Interviewer: The target is a PhzF family phenazine biosynthesis protein from a Verrucomicrobiota bacterium: MGKRTYEFVQLDVFTRTPLTGNPLAVFTDARGLSDGEMQALAREMNLSETTFILPRERATEARAGKQVRIFTVAEELPFAGHPTLGTALYLYNLRSDRGLKTTDEIVLDLKAGRIPVRFAADSEKSGP

The starting antibody Fv, numbered sequentially along each chain, is: VH: EVQLVESGGGLVQPGKSLKLSCEASGFTFSDYWMHWVRQAPGRGLESVAYILVDGKTTKYADAVKGRFTVSRDNAKNLLFLQMNILKSEDTAMYYCARAGLGLDYWGQGTMVTVSS VL: DIQMTQSPSSLPASLGDRVTINCQASQDIGRELNWYQQKPGKAPKLLIYYASLLADGVPSRFSGSGSGRDSSFTISSLESEDIGSYYCQQDYLGTFTFGPGTKLEIK

Structure prediction before any mutation:
Amino acid sequence: MGKRTYEFVQLDVFTRTPLTGNPLAVFTDARGLSDGEMQALAREMNLSETTFILPRERATEARAGKQVRIFTVAEELPFAGHPTLGTALYLYNLRSDRGLKTTDEIVLDLKAGRIPVRFAADSEKSGP
Amino acid sequence: EVQLVESGGGLVQPGKSLKLSCEASGFTFSDYWMHWVRQAPGRGLESVAYILVDGKTTKYADAVKGRFTVSRDNAKNLLFLQMNILKSEDTAMYYCARAGLGLDYWGQGTMVTVSS
Amino acid sequence: DIQMTQSPSSLPASLGDRVTINCQASQDIGRELNWYQQKPGKAPKLLIYYASLLADGVPSRFSGSGSGRDSSFTISSLESEDIGSYYCQQDYLGTFTFGPGTKLEIK
């Protein structure tokens, strides 16, 4: 990882008990990574899934949603429920933490297609 | 106002072919992957095939591999199922469904009867 | 090859009853499980996705729980409009398999 640095967060998605959930790694800005590099990073993380957020220009994201790629340790998946919901929750919470306008919907642009994820406006949690 | 309308069902003899269509409206069809699901009379639901937004990535149930082909025309909002070498066990109501977090919208179905 | 089973296959119940339907997968599917209602003569309708999340417009008397191999679906107080068949369905790792269904009837 010589000159390139890629940040990630690890989420313990959909559990009330730490360290008993299905952890998800989310690379928060994966621009510049090749397909092979994303697969290698997913293998290095050694979790059920790893997601890679690929930011795009604001107009594109308004139309198509936030581009996200999903990898297991072995292969890319065009869709999976756990990483989709976890990544959407991360993005939803990030907008709230930054004081940005809160919408009830985060749209992900996955290889499988567009996935709108809805959140309750008044502090309802989307996980179990 | 999401609507999915299947058509092309009917009575056919074993070994023959039939092509089903599903017309989508009320959403941006090219943004969503699509499924075909069938239900034999008096029986449960069975996944048949799906196709992703690229129109190239597909998956089939084992019972239909090599005989059925799913395709889509994103410009015309159409989903298709080409069914070849039909067998009596293919007799079912065929539904198209929009995919995502679950199959959130379904058509009313089109009935296919394969009988000699 | 993920196979799904449901129990019971038929469930007679009275209005106002709490109703529970169980679903079991042949392997660990995490929470990648959905529930559908099919009223007689109608297309299926999504009720629950990701084991426990309600689809839009679904009444709160419906709920789901479970993970791994075992999941359940509950109607807290049965209403006459809830009659029909209920199906679980897994969507783990790009595969899709339905359970055999549970027919819910008024006794």
């Amino acid at each position: 990882m010589g000159k390139r640095t890629y940040e990630f967060v690890q989420l313990d998605v959909f559990t009330r008990t730490p360290l008993t959930g299905n952890p998800l790694a989310v690379f928060t800005d994966a621009r510049g990574l090749s397909d092979g590099e994303m697969q290698a990073l997913a293998r290095e993380m050694n979790l059920s899934e790893t997601t890679f957020i690929l930011p795009r220009e604001r107009a594109t994201e308004a139309r198509a949603g936030k581009q996200v790629r999903i990898f297991t340790v072995a292969e890319e998946l065009p869709f999976a429920g756990h990483p989709t919901l976890g990544t959407a929750l991360y993005l939803y919470n990030l907008r709230s933490d930054r004081g940005l306008k809160t919408t009830d919907e985060i749209v992900l642009d996955l290889k499988a297609g567009r996935i709108p994820v809805r959140f309750a406006a008044d502090s309802e949690k989307s996980g179990p | 106002e999401v609507q999915l309308v299947e058509s092309g069902g009917g009575l056919v003899q074993p070994g023959k072919s039939l092509k089903l269509s599903c017309e989508a409206s009320g959403f941006t069809f090219s943004d969503y992957w699509m499924h075909w699901v069938r239900q034999a009379p008096g029986r449960g639901l069975e996944s048949v095939a799906y196709i992703l937004v690229d129109g190239k990535t597909t998956k089939y149930a084992d019972a239909v591999k090599g005989r059925f082909t799913v395709s889509r025309d994103n410009a015309k909002n159409l989903l298709f199922l080409q069914m070849n070498i039909l067998k009596s066990e293919d007799t079912a109501m065929y539904y198209c469904a929009r995919a995502g977090l679950g199959l959130d919208y379904w058509g009313q179905g089109t009935m296919v009867t394969v009988s000699s | 090859d993920i196979q799904m089973t449901q129990s019971p296959s038929s469930l007679p119940a009275s209005l106002g009853d709490r109703v529970t339907i169980n679903c079991q997968a042949s392997q660990d599917i995490g929470r990648e499980l959905n529930w559908y209602q099919q009223k007689p003569g109608k297309a299926p309708k999504l009720l629950i996705y990701y084991a426990s999340l309600l689809a839009d417009g679904v009444p709160s008397r419906f709920s789901g729980s479970g993970s791994g191999r075992d999941s359940s679906f509950t109607i807290s107080s049965l209403e006459s409009e809830d009659i029909g068949s209920y199906y679980c369905q897994q969507d783990y790792l790009g595969t899709f398999t339905f359970g055999p269904g549970t027919k819910l009837e008024i006794k």

Designer: However plausible, the structures and binding effects here are predictions, not measurements.

Interviewer: My colleague thinks VH G100F with VL D56E binds more poorly than the starting design. Is that so?

Designer: Yes, it is predicted to bind far more poorly. VH G100 grazes target F79 and I115, while VL D56 forms a salt bridge with target R118. The variant has no reliable pose. Phenylalanine may crowd the site, though the longer acid could also contribute. The start remains the baseline.

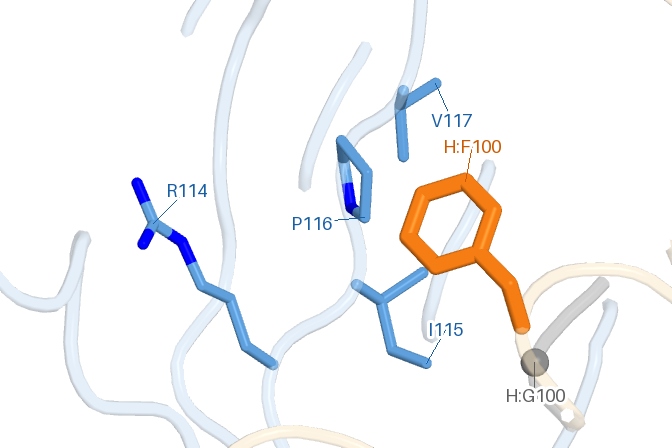
VH G100F is overlaid on the earlier pose near target R114 to V117, with the old side chain gray, the new orange and target residues blue. Throughout, dashed lines are the polar contacts of just the one model drawn; the text follows the consensus of the predictions, so the two can differ.

Interviewer: Does VH L52R with VH V53M retain, exceed or fall short of the baseline's binding?

Designer: It falls far short in the prediction. VH L52 rests against target P78 and A112, and VH V53 against target A112 and G113. No dependable arrangement emerges afterward. This small, largely nonpolar patch may suit neither a charge nor longer side chains.

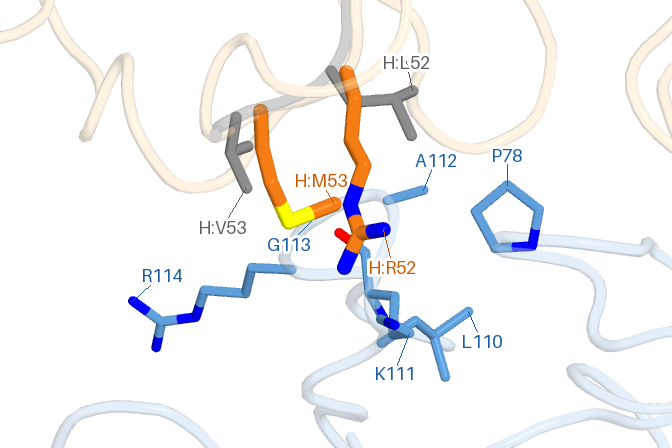
VH L52R and V53M are superimposed on the earlier pose beside target P78, A112 and G113.

Interviewer: Briefly, what is the effect of VH L101D with VL R31W?

Designer: Strongly negative, as modelled. VH L101 nestles among target F79, L85 and I115, whereas VL R31 only brushes target F14. The variant's placement is uncertain. Burying a carboxylate among hydrophobic groups is costly, so I suspect the aspartate, but the trial doesn't isolate it.

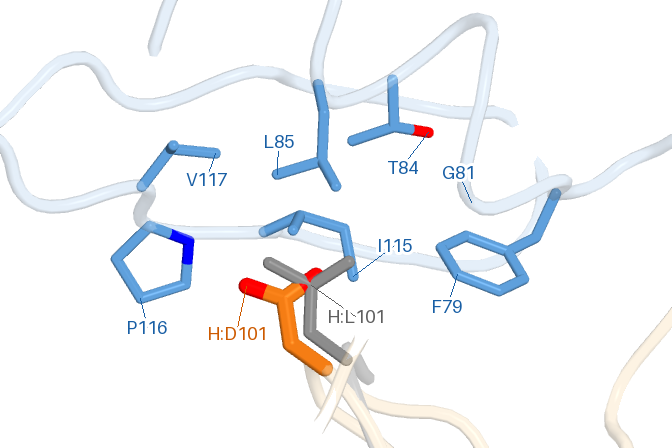
VH L101D is laid onto the earlier pose among target F79, L85 and I115.

Interviewer: What are VH W33I, VH L52Y and VL Y50M likely to do to binding?

Designer: They are expected to diminish it greatly. VH W33 contacts target F79, A112 and I115, with VH L52 on target P78 and A112. VL Y50 lies against target F14, G81, H82 and L85, and hydrogen bonds to that histidine. Removing two aromatics and adding another leaves no convincing pose, perhaps because the surfaces no longer match.

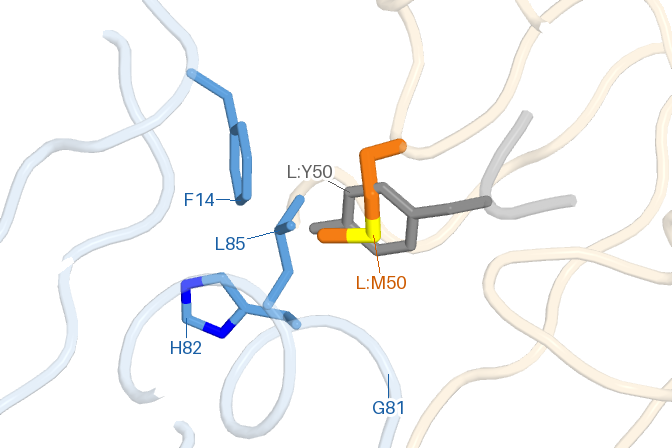
VL Y50M is shown with target F14, G81, H82 and L85.

Interviewer: Is the combination of VL Y49F, Y50F and L53F neutral for binding?

Designer: Yes, it is computed to be about neutral, so the baseline stays. VL F50 keeps the tyrosine's packing without its hydrogen bond, suggesting the hydroxyl is dispensable. VL F49 loses a faint contact with target L85, while VL F53 keeps that neighbour and adds target F14. Gains and losses could also be cancelling.

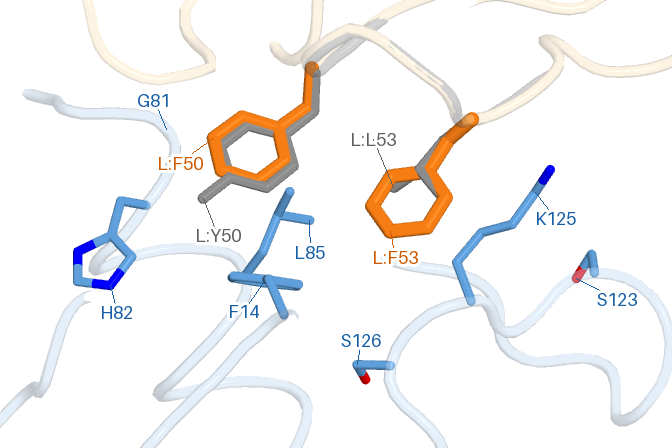
VL Y50F and L53F appear beside target F14, G81, H82 and L85.

Interviewer: Are VL S52T, D91T and Y92H deleterious to binding?

Designer: No, together they are predicted to be advantageous, and they enter the baseline. The contacts don't explain it. None of the new residues touches the target consistently, VL D91's slight contact with target F79 disappears, and VH W33 loses its packing against target I115.

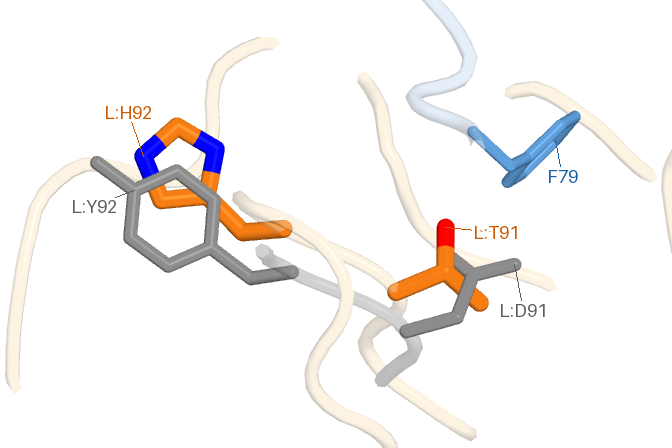
VL D91T and Y92H are shown with target F79.

Interviewer: Would you agree with my colleague that VL Y50R with VL D56L binds less well than this baseline, or disagree?

Designer: I agree, and the predicted loss is large. The edits remove the ring lying against target G81, H82 and L85, along with the acid paired with target R118. Either loss could matter, and there is no trustworthy pose to help separate them.

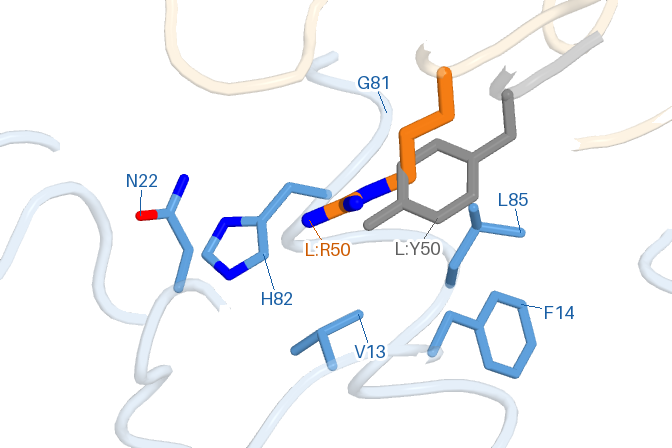
VL Y50R appears with target F14, G81, H82 and L85.

Interviewer: Does VH G100T with VL R31K match, exceed or trail the baseline?

Designer: It exceeds it in predicted binding, and both edits carry forward. VH T100 settles against target P116, where glycine only skimmed target F79 and I115, and VH L101 gains contact with target T84. VL K31 gives up the hydrogen bond that arginine makes to target F14's backbone in the preceding baseline. The added packing may outweigh that loss.

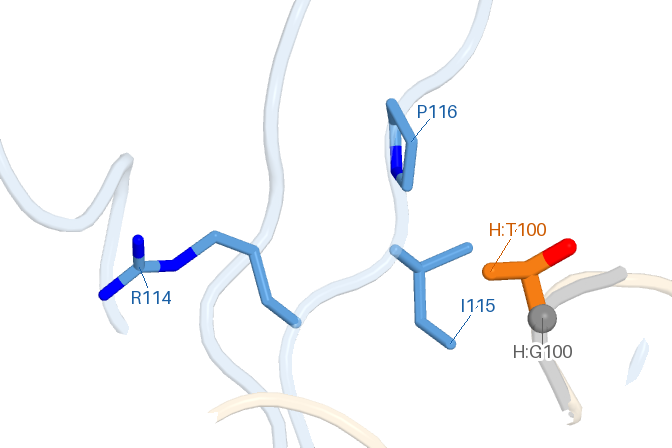
VH G100T is shown beside target R114, I115 and P116.

Interviewer: What is the predicted effect of VL L53Y with VL F96W?

Designer: Positive. Both join the baseline. VL L53 by now contacts target P128, and tyrosine extends that to target L85 and G127. VL W96 reaches target F79, where phenylalanine made no lasting contact, and VH Y32 gains packing against target R114. The larger aromatics plausibly fill unused space.

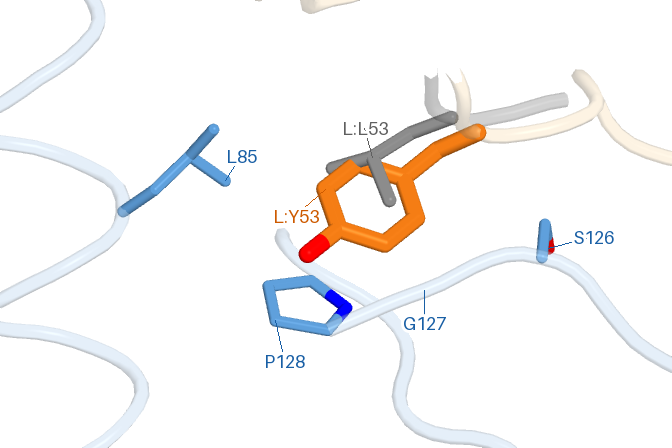
VL L53Y appears with target L85, S126, G127 and P128.

Interviewer: What would you expect from VH Y32S, VH L52G and VL A55Y?

Designer: Much weaker predicted binding, with no settled pose. Serine and glycine strip away the groups that VH Y32 presents to target R114 and VH L52 to target P78 and A112, probably leaving gaps. VL A55 has no regular target contact, but a bulky tyrosine there might disturb its loop.

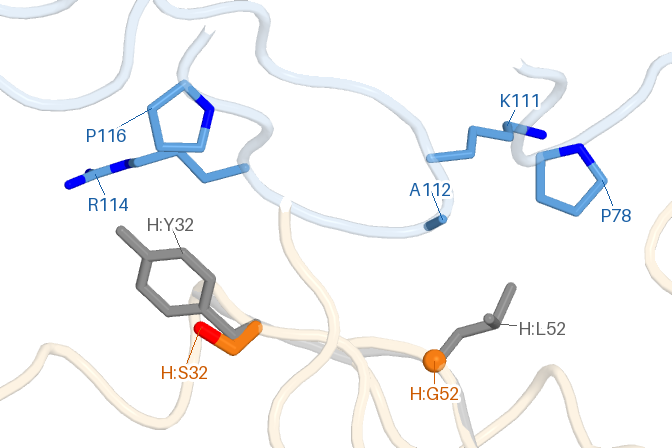
VH L52G and Y32S are overlaid on the earlier pose near target P78, A112 and R114.

Interviewer: Is VL Y49D with VL Y50I a neutral change?

Designer: No, it is modelled as highly detrimental. VL I50 still meets target G81 and L85 but loses both packing and hydrogen bonding with target H82. VL D49 loses light contacts with target G127 and P128, and VH L101 loses target L85. Since phenylalanine is tolerated at VL 50, I infer that a flat ring matters there, though the new charge may hurt too.

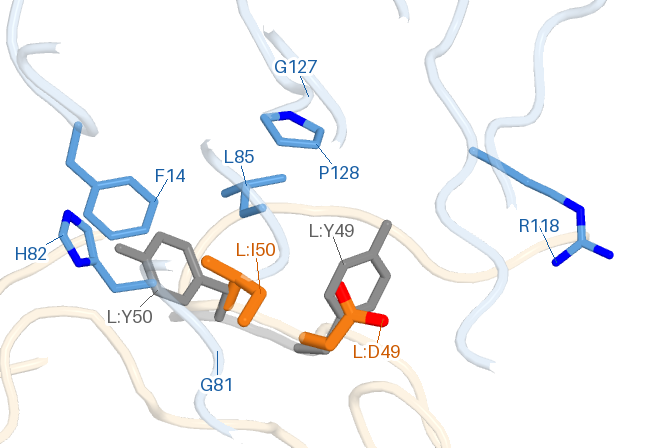
VL Y50I and Y49D are shown with target G81, H82, L85, G127 and P128.

Interviewer: Is VH T100F with VL L54S deleterious?

Designer: Yes, severely so in the prediction. VH T100 leans on target P116, VL L54 makes no persistent target contact, and the variant cannot be placed reliably. Both trials with phenylalanine at VH 100 fare badly, suggesting limited room, although each includes another edit.

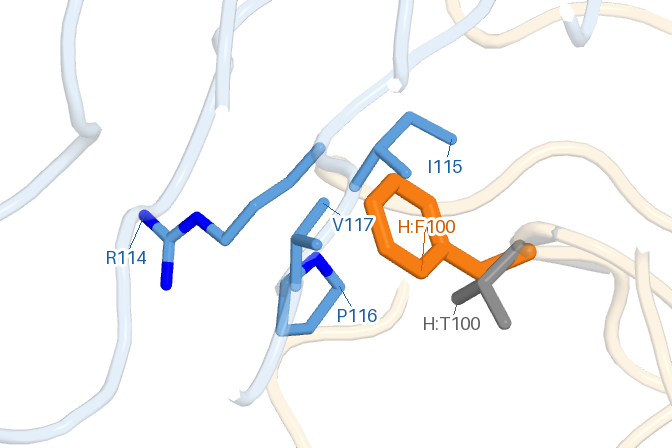
VH T100F is superimposed on the earlier pose beside target R114 to V117.

Interviewer: My colleague expects VH Y32W with VL Y49P and Y53D to weaken binding. What is your opinion?

Designer: The prediction agrees: it is weaker. VH W32 keeps target R114 and adds target P116. However, VL D53 loses target G127 and P128 and scarcely reaches target L85, while VL P49 loses its predecessor's glancing contacts. Lost packing, or proline straining the framework, may outweigh the gain.

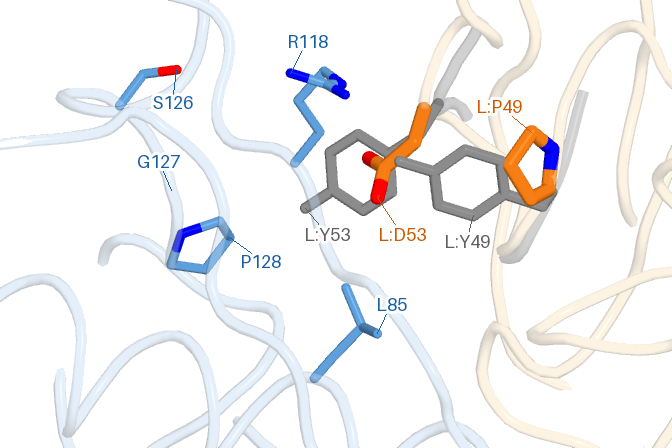
VL Y53D and Y49P appear near target L85, R118, G127 and P128.

Interviewer: Does VL K31G with VL Y53L retain, exceed or fall short of the baseline's binding?

Designer: It roughly retains it, as computed, and the baseline is unchanged. VL G31 drops a marginal contact with target F14, and VL L53 keeps target L85 while losing target G127 and P128. This hints that VL W96 matters more than VL Y53 in their joint gain, though the glycine edit complicates the comparison.

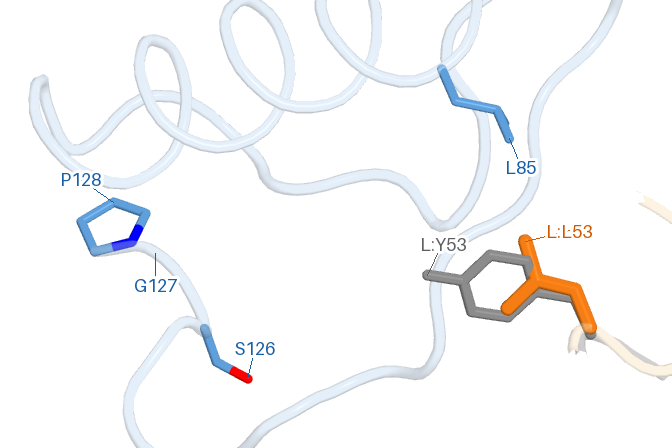
VL Y53L is shown with target L85, S126, G127 and P128.

Interviewer: In short, what is the effect of VH D31R with VL E32L?

Designer: Sharply negative in the prediction, with no credible pose. VH D31 forms a salt bridge and a backbone hydrogen bond with target R114, so arginine probably brings repulsion. VL E32 hydrogen bonds to the backbone of target G81 and H82. Leucine would relieve its closeness to negatively charged target E49, but cannot make those bonds.

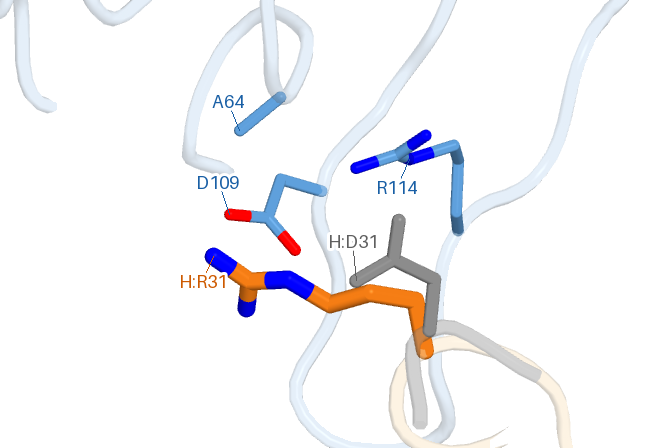
VH D31R appears with target A64, D109 and R114.

Interviewer: Which design comes out best overall?

Designer: The one carrying VH G100T and VL R31K, S52T, L53Y, D91T, Y92H and F96W. It has a confidently modelled interface and is predicted to bind far better than the start: VH: EVQLVESGGGLVQPGKSLKLSCEASGFTFSDYWMHWVRQAPGRGLESVAYILVDGKTTKYADAVKGRFTVSRDNAKNLLFLQMNILKSEDTAMYYCARATLGLDYWGQGTMVTVSS VL: DIQMTQSPSSLPASLGDRVTINCQASQDIGKELNWYQQKPGKAPKLLIYYATYLADGVPSRFSGSGSGRDSSFTISSLESEDIGSYYCQQTHLGTWTFGPGTKLEIK

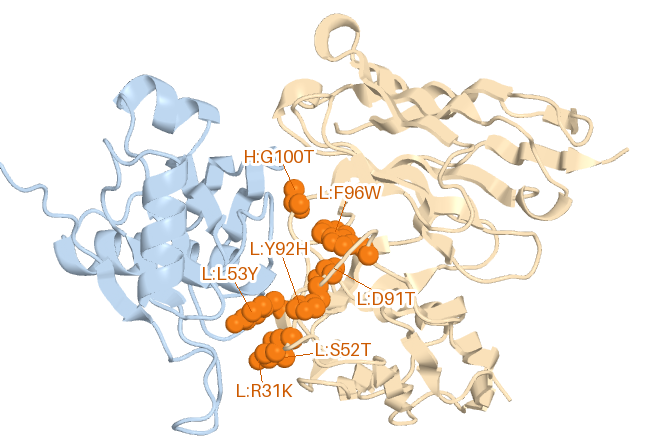
The whole final complex shows the target in pale blue and the binder in pale orange, with side chains that differ from the start as orange spheres.

Interviewer: What does this target want from a binder?

Designer: The predictions favor a hydrophobic centre: VH L101 against target F79, L85 and I115, tryptophans at VH 33 and VL 96 on target F79, and aliphatic VH L52 and V53 around target A112. They favor an aromatic ring at VL 50 against target H82, and a compact residue such as threonine at VH 100. Around these, they favor acids at VH 31 and VL 56 for target R114 and R118, and VL E32 for the backbone of target G81 and H82. VL 53 accommodates leucine, phenylalanine or tyrosine.

Because the edits come in groups, individual preferences remain inferences. With that caution, the predictions argue against charge in the hydrophobic centre, bulk at VH 100, losing the ring at VL 50, greatly resizing VH 52, and removing the acids that pair with the target.